# Designing a minibinder for thiopurine S-methyltransferase

The target is thiopurine S-methyltransferase from Gammaproteobacteria.

Target sequence: MYQGENITLYCGDYFALDKSVLKSVSAVYDRAALVALAVDLRAKYAQHLYSIISNDCRVLLLTLNYPQSQISGPPFAVDEDEVVSLFSKGFKCQQLQCFDDIKNELKFLRAGVDFIEKATYCLHKTGA

Starting binder: GSSPLYSYHIVIKSGRRRFVIPYFASSGGKLKEEDVEELEEAFEEVAEAFDEEEAEAIRKALEEFKEIAKELN

Predicted complex (target, then binder):
């Protein structure tokens, strides 16, 4: 653990984090965590995240959806059905935005990727 | 669990609120320059979403993160 005036940095095994570390956190900005994980780890990530954050915590989740066969991850494609599957059993899920942004993703465009759909979700941990 | 999933959790304090940016480094847990650059983008994105007072706290947190990252390497 590294401590500053406006920051605390925790590093180590994700699955060793517990509720005591994140209980005071009211929001999670997941812009690069879920999409960094292969499919087998995403469910474990989501389940553990639910267990370590407080009730009423909100997650702002950014995902990409694109033809996975046209470019390998990470970052990986995670569509709306998967987000709902991963999070609906503990979170109220709401898609806030969804748009194709291939023209601004030169790496994907040059690789021949047909589209890259960027989505934003608000996931609200509901109480027990 | 067989292998640990090495993560960074950056807890940012802005006023009475705390929020976290989770991050998994691409090189198996070591935080390289490219990881710091990506996290800097995340800090800036968050700062743009808040009012100026909260955004300033987030920018201070970014400065502190960069100093910590130097010590980790």
């Amino acid at each position: 653990m590294y401590q500053g005036e406006n920051i605390t940095l925790y590093c180590g095994d994700y699955f060793a984090l517990d509720k005591s570390v994140l209980k005071s956190v009211s929001a999670v900005y997941d812009r690069a965590a879920l999409v960094a994980l292969a499919v087998d780890l995403r469910a474990k990530y989501a389940q553990h995240l639910y267990s370590i954050i407080s009730n009423d915590c909100r997650v702002l989740l950014l995902t990409l959806n694109y033809p996975q066969s046209q470019i390998s991850g990470p970052p990986f494609a995670v569509d709306e059905d998967e987000v709902v599957s991963l999070f609906s059993k503990g979170f109220k899920c709401q898609q806030l935005q969804c748009f194709d942004d291939i023209k601004n993703e030169l790496k994907f465009l040059r690789a021949g990727v047909d589209f890259i759909e960027k989505a934003t979700y608000c996931l609200h941990k509901t109480g027990a | 669990g067989s292998s640990p999933l090495y993560s960074y959790h950056i807890v940012i304090k802005s006023g009475r609120r705390r929020f976290v940016i989770p991050y998994f480094a691409s090189s198996g847990g070591k935080l390289k320059e490219e990881d710091v650059e990506e996290l800097e983008e995340a800090f800036e994105e968050v700062a743009e979403a808040f009012d100026e007072e909260e955004a300033e706290a987030i920018r201070k947190a970014l400065e502190e993160f960069k100093e910590i990252a130097k010590e980790l390497n």

Every structure and verdict here comes from computed predictions, not from measurements of binding.

## Round 1

Binder Val11 rests against target Thr8, Tyr10 and Val25, and binder Leu72 against target Tyr2. What does V11L+L72H do?

Predicted affinity decreases, so the starting binder remains the parent sequence, the best so far and the base for the next replacements. Leu11 additionally reaches target Leu22 and His72 hydrogen-bonds to target Tyr2, while binder Arg18 loses target Val25. These contacts do not clearly explain the decline.

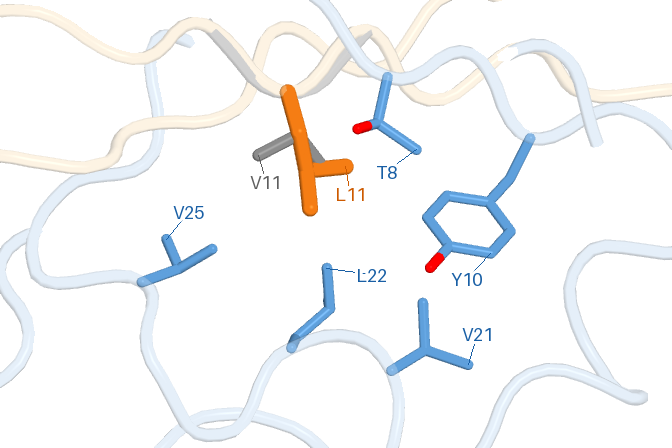
V11L beside target Thr8, Tyr10, Leu22 and Val25, with the old side chain gray, the new one orange and the target blue. Only one of the repeated predictions is pictured each time, with dashes for its possible hydrogen bonds; the text counts only contacts that most of the models share.

## Round 2

Binder Val20 touches target Val25 and Val28, Glu64 hydrogen-bonds to the target backbone at Glu5 and Asn6, and Phe65 meets target Ile7. How does V20T+E64D+F65R fare?

It is expected to be a much weaker binder. Thr20 keeps valine's contacts, but the shorter Asp64 loses its hold and Arg65 leaves target Ile7. Those two helix replacements are the likelier cause.

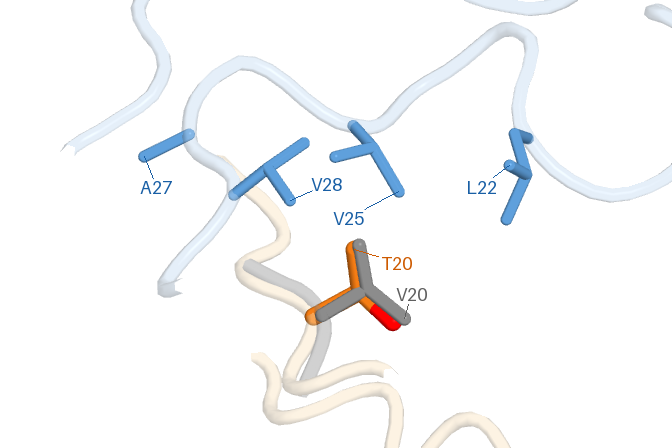
V20T with target Leu22, Val25, Ala27 and Val28.

## Round 3

What follows from Y8Q+K13R, where binder Tyr8 covers target Leu9 and Cys11, and Lys13 pairs backbones with target Asn6?

The pair is predicted to be tolerated, and the parent sequence stays. Gln8 only grazes the target strand, while Arg13 keeps the backbone bond, which presumably needs no particular side chain.

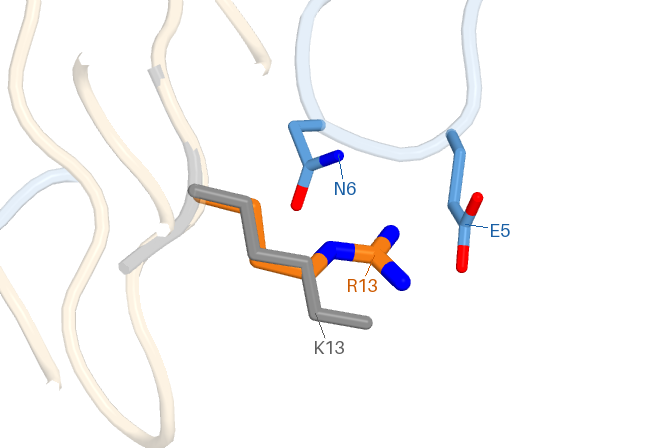
K13R near target Glu5 and Asn6.

## Round 4

Binder Leu5 contacts target Asp13, Tyr14, Phe15 and Leu37; His9 touches target Tyr14 and Leu17; Val20 meets target Val25 and Val28. What about L5P+H9N+V20Y?

Predicted affinity increases, and this becomes the parent sequence. Tyr20 extends to target Leu22, Asn9 adds a hydrogen bond to the backbone of target Tyr10, and binder Ser2 engages target Asp40 and Leu41. Pro5 keeps only target Leu37. Better hydrophobic filling and new hydrogen bonds may outweigh the losses, though no single replacement can be credited.

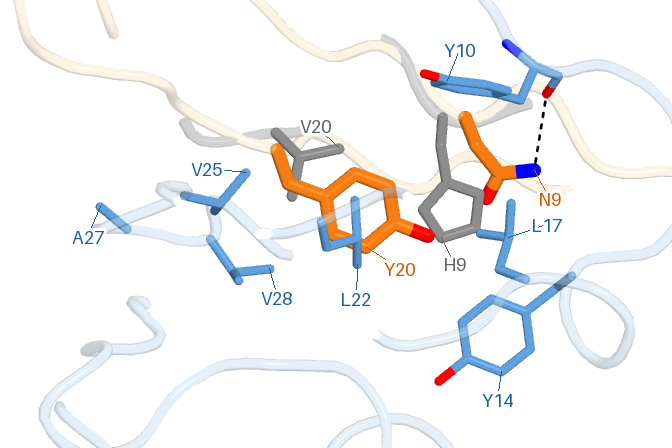
V20Y and H9N among target Tyr10, Leu17, Leu22, Val25 and Val28.

## Round 5

Binder Phe24 nestles among target Tyr14, Ala33, Leu37 and Tyr45, while Phe19 touches target Ala27 and Phe65 target Ile7 and Leu9. What happens with F19I+F24V+F65V?

Predicted binding is weaker. Val24 gains a backbone bond to target Ala32 but loses both tyrosines and the leucine, and Ile19 and Val65 make only faint contact. The smaller side chains probably leave hydrophobic surface uncovered.

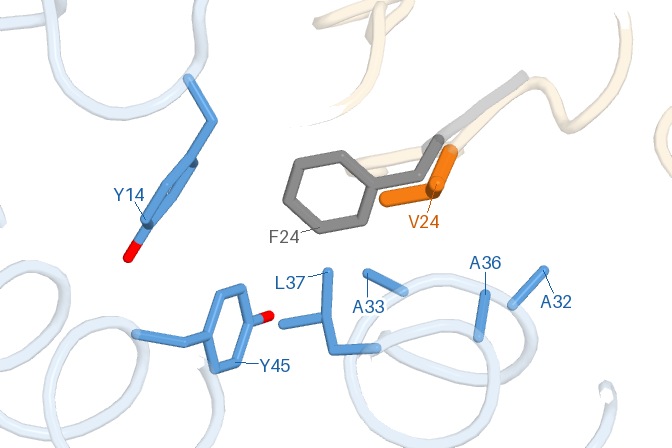
F24V with target Tyr14, Ala32, Ala33, Leu37 and Tyr45.

## Round 6

Binder Ile10 touches target Ile7, Lys13 bonds to target Asn6, and Phe24 reaches target Tyr14 and Tyr45. Does I10T+K13Q+F24Y change the prediction?

The combination is predicted to be damaging. Thr10 and Gln13 keep their partners, but Tyr24 loses both target tyrosines, and binder Glu38 loses its salt bridge to target Arg31. The added hydroxyl may fit poorly in the pocket around position 24.

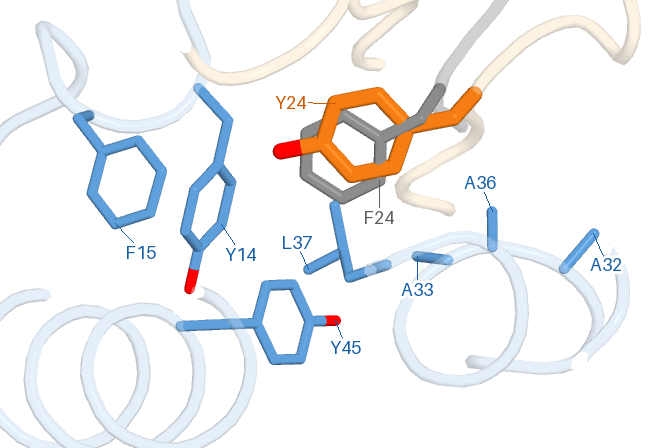
F24Y with target Tyr14, Ala33, Ala36, Leu37 and Tyr45.

## Round 7

Binder Tyr6 lies over target Cys11 and Gly12, Tyr20 over target Leu22, Val25 and Val28, and Glu45 forms a salt bridge with target Arg31. What does Y6V+Y20A+E45R bring?

Predicted affinity decreases sharply. Val6 loses the cysteine, Ala20 retains only target Val25 from its patch, and Arg45 puts positive charge beside target Arg31. Lost packing and repulsion plausibly add up.

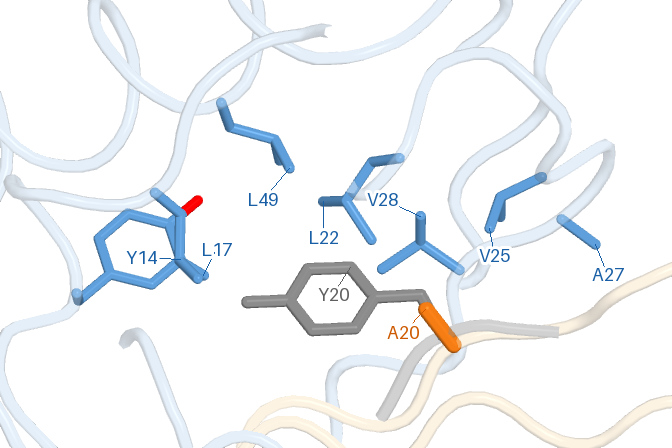
Y20A facing target Leu22, Val25 and Val28.

## Round 8

In the binder's second helix, Lys60 forms a salt bridge with target Glu5, and Ala61 touches target Asn6. How does K60M+A61S compare?

This variant is expected to be a weaker binder. Ser61 keeps its contact, but uncharged Met60 cannot form the salt bridge, a likely source of the loss.

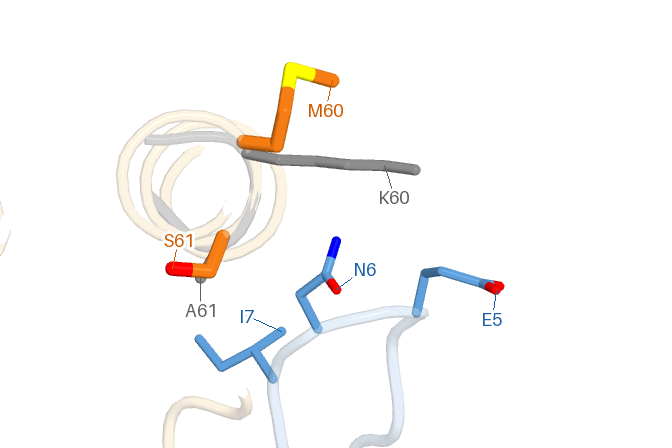
K60M and A61S near target Glu5, Asn6 and Ile7.

## Round 9

Binder Asn9 hydrogen-bonds to target Tyr10, and Pro22 sits against target Val28 and Ala33. What comes of N9L+P22F?

Predicted binding is far weaker, and the binder cannot be placed reliably, so its new contacts are unknown. Losing a polar side chain on one strand while crowding the other is a possible explanation.

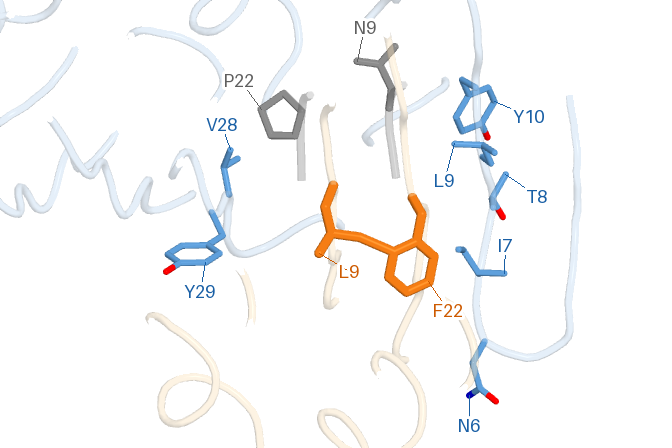
N9L and P22F, overlaid on the parent sequence's pose, with target Tyr10, Val28 and Tyr29.

## Round 10

Binder Ser7 hydrogen-bonds to the target backbone at Gly12 and Tyr14, as Asn9 does at target Tyr10. What is the effect of S7W+N9L?

It is predicted to be very damaging. Strand pairing survives, Trp7 reaches target Leu17 and Leu9 reaches target Leu22, but the side-chain hydrogen bonds vanish. Extra hydrophobic contact apparently cannot make up for them.

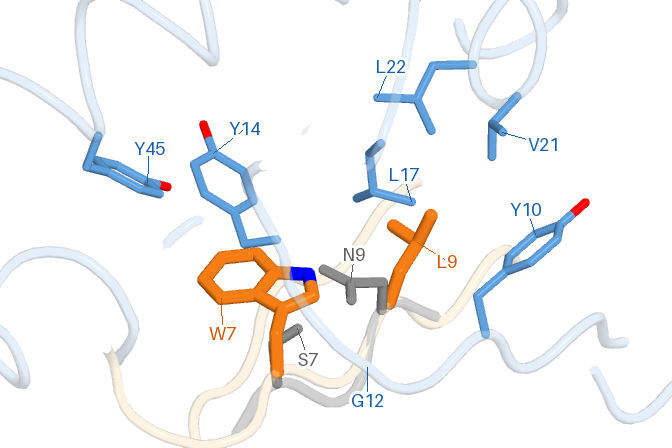
S7W and N9L with target Tyr10, Gly12, Tyr14, Leu17 and Leu22.

## Round 11

Binder Ile12 grazes target Asn6, Phe24 contacts target Tyr14 and Tyr45, and Phe43 meets target Ile7. Where does I12V+F24Y+F43V lead?

Predicted affinity decreases greatly. Val12 changes little, Tyr24 again loses both target tyrosines, and Val43 has no lasting contact. Shrinking position 43 may also loosen the binder's own core.

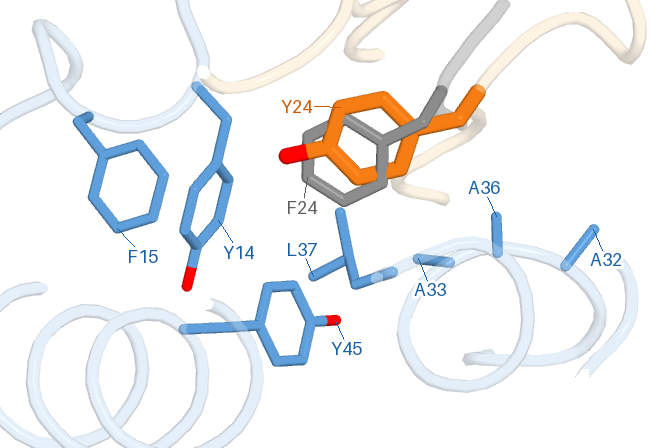
F24Y among target Tyr14, Ala33, Ala36, Leu37 and Tyr45.

## Round 12

Binder Tyr6 covers target Cys11 and Gly12, Val11 touches target Tyr10, and Phe24 meets target Tyr14 and Tyr45. What about Y6F+V11L+F24V?

A weaker binder is expected. Phe6 preserves its contacts and Leu11 adds packing against target Thr8 and Leu22, but Val24 falls short of the two tyrosines. The underfilled pocket is a plausible cause, although Leu11 also featured in round 1's decline.

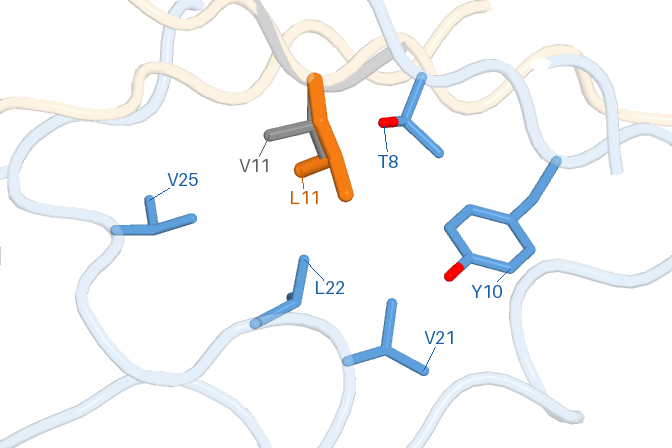
V11L beside target Thr8, Tyr10 and Leu22.

## Round 13

Binder Arg18 runs along target Ser24 to Ser26, Tyr23 touches target Ala32, and Glu64 lies against target Gly4 to Ile7. Does R18A+Y23F+E64Q matter?

Predicted affinity is about unchanged, and the parent sequence is kept. All three positions retain their partners. Gln64 still bonds to the target backbone at Glu5 and Asn6, suggesting that reach counts for more than charge there.

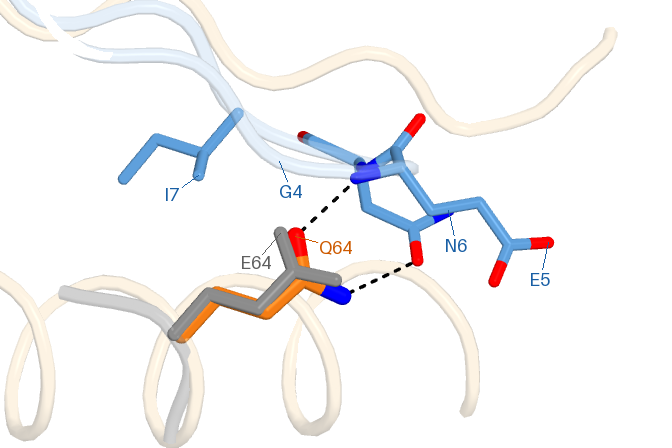
E64Q against target Gly4, Glu5, Asn6 and Ile7.

## Round 14

Binder Ile21 brushes target Tyr29, while Glu64 hydrogen-bonds to the target backbone from Glu5 to Ile7. How does I21L+E64N fare?

Predicted binding is weaker. Leu21 makes fuller contact with the tyrosine, but Asn64 loses the hydrogen bonds and touches only target Ile7. Like aspartate in round 2, asparagine seems too short.

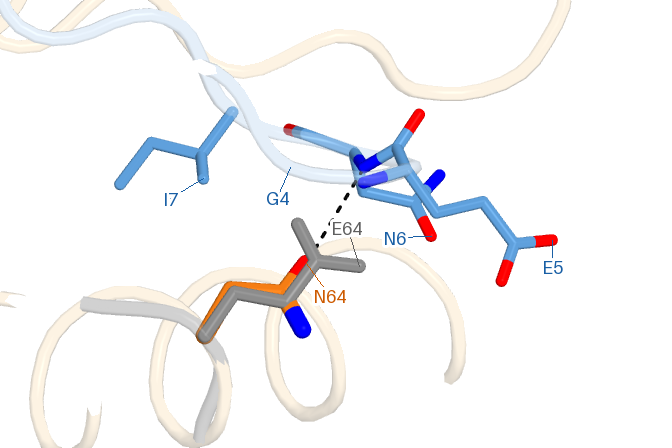
E64N with target Gly4, Glu5, Asn6 and Ile7.

## Round 15

Binder Asn9 bonds to target Tyr10, Phe24 reaches target Tyr14 and Tyr45, and Lys60 pairs with target Glu5. What does N9R+F24V+K60E do?

The set is predicted to be severely damaging. Arg9 lacks asparagine's side-chain bond, Val24 misses the pocket's tyrosines, and Glu60 gives up the salt bridge. Each loss may contribute.

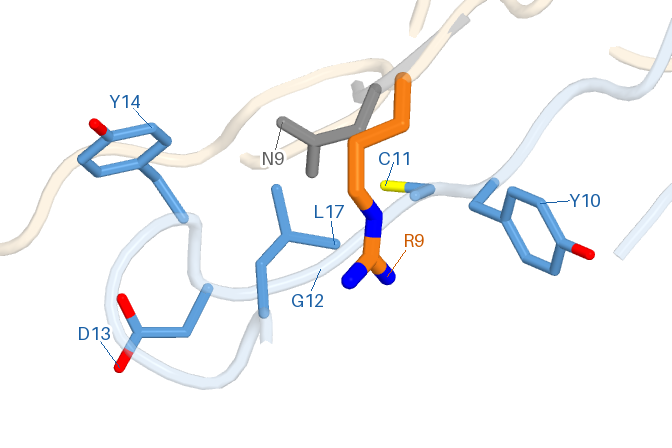
N9R near target Tyr10, Gly12, Tyr14 and Leu17.

## Round 16

Binder Arg18 rests on target Ser24 and Val25, and Glu45 bonds to target Tyr29 and Arg31. What results from R18F+E45K?

Predicted affinity decreases. Phe18 keeps the same contacts, whereas Lys45 still touches the tyrosine but loses both hydrogen bond and salt bridge. As in round 7, reversing this charge probably hurts.

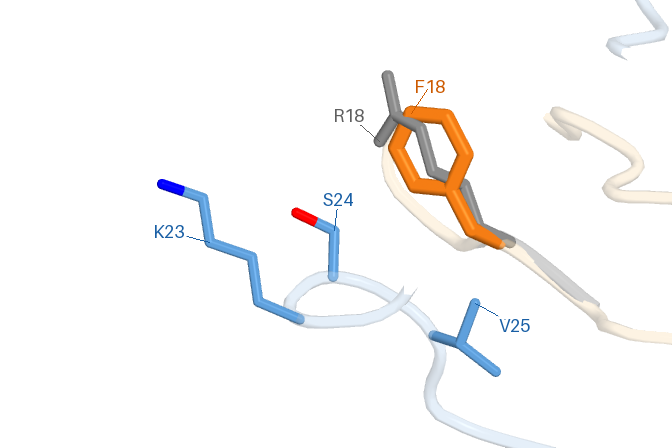
R18F beside target Lys23, Ser24 and Val25.

## Round 17

Binder Tyr8 covers target Leu9 and Cys11, and Phe19 touches target Ala27. How does Y8F+F19L compare?

The pair is predicted to be advantageous and enters the parent sequence. Phe8 keeps the same partners, while Leu19 only skims target Val25 and Ala27. Dropping a hydroxyl may suit the nonpolar surface under position 8, but the contacts do not explain the gain.

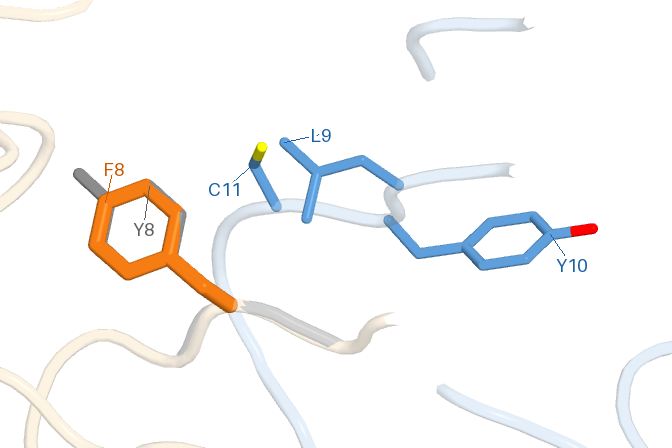
Y8F over target Leu9, Tyr10 and Cys11.

## Round 18

Binder Ser3 grazes target Leu41, Asn9 bonds to target Tyr10, and Phe65 meets target Ile7. What happens with S3E+N9W+F65Y?

Predicted binding is much weaker. Glu3 stays peripheral, Trp9 gains target Gly12 but forfeits the side-chain hydrogen bond, and Tyr65 scarcely reaches the isoleucine. Every variant that replaces Asn9 falls steeply, which suggests that it matters, though it is never changed alone.

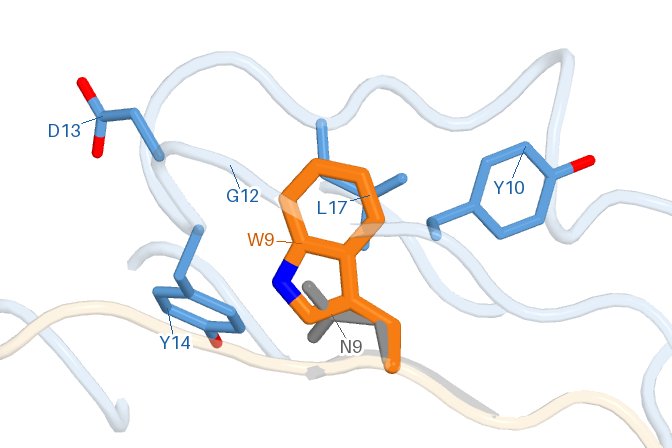
N9W with target Tyr10, Gly12, Tyr14 and Leu17.

## Round 19

Binder Arg16 has no consistent target partner, Arg17 brushes target Ser26, and Arg18 contacts target Ser24 to Ser26. What about R16K+R17K+R18A?

These replacements are predicted to be tolerated, but are not carried forward. The lysines make slight contact, and Ala18 pairs backbones with target Ser24 and Ser26. This stretch appears to rely mainly on its backbone.

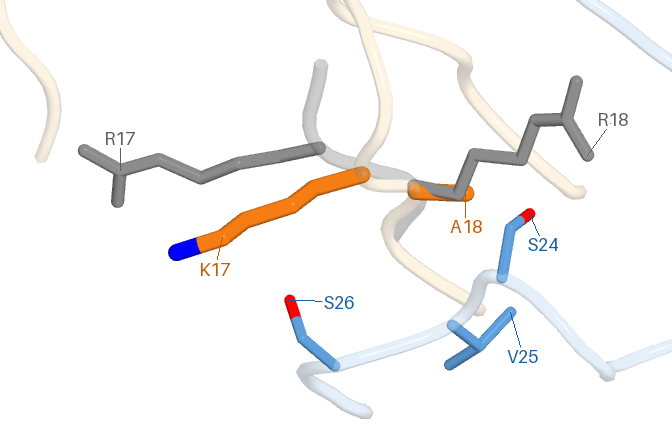
R18A and R17K beside target Ser24, Val25 and Ser26.

## What the predictions favor

The best design carries L5P+H9N+V20Y from round 4 and Y8F+F19L from round 17, and is expected to be a much stronger binder than the starting sequence.

Final binder: GSSPPYSFNIVIKSGRRRLYIPYFASSGGKLKEEDVEELEEAFEEVAEAFDEEEAEAIRKALEEFKEIAKELN

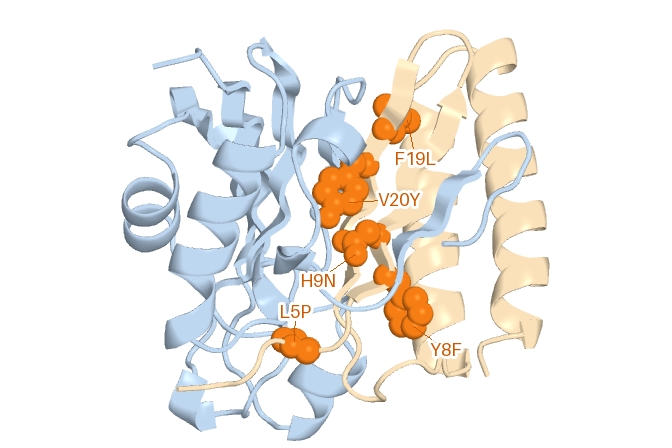
The final complex, with the target pale blue, the binder pale orange and side chains that differ from the start as orange spheres.

The predictions favor two binder strands that pair backbones with the target, one along target Asn6 to Gly12 and the other along target Ser26 to Tyr29. Because replacements always come in groups, the preferences at single positions are inferences.

On the first strand, small polar side chains, Ser7 and Asn9, are favored for hydrogen bonding to the target backbone, with Phe8 over target Leu9 and Cys11. On the second, Tyr20 covers target Leu22, Val25 and Val28, and Phe24 reaches target Tyr14 and Tyr45. From the binder's helices, the predictions favor acidic Glu45 near target Arg31, basic Lys60 near target Glu5, a long polar glutamate or glutamine at 64, and Phe43 and Phe65 against target Ile7.

Binder positions 16 to 18 appear permissive. The changes to avoid, by these predictions, are bulky side chains at 7, 9 and possibly 22, valine or tyrosine at 24, positive charge at 45, and shortening at 64.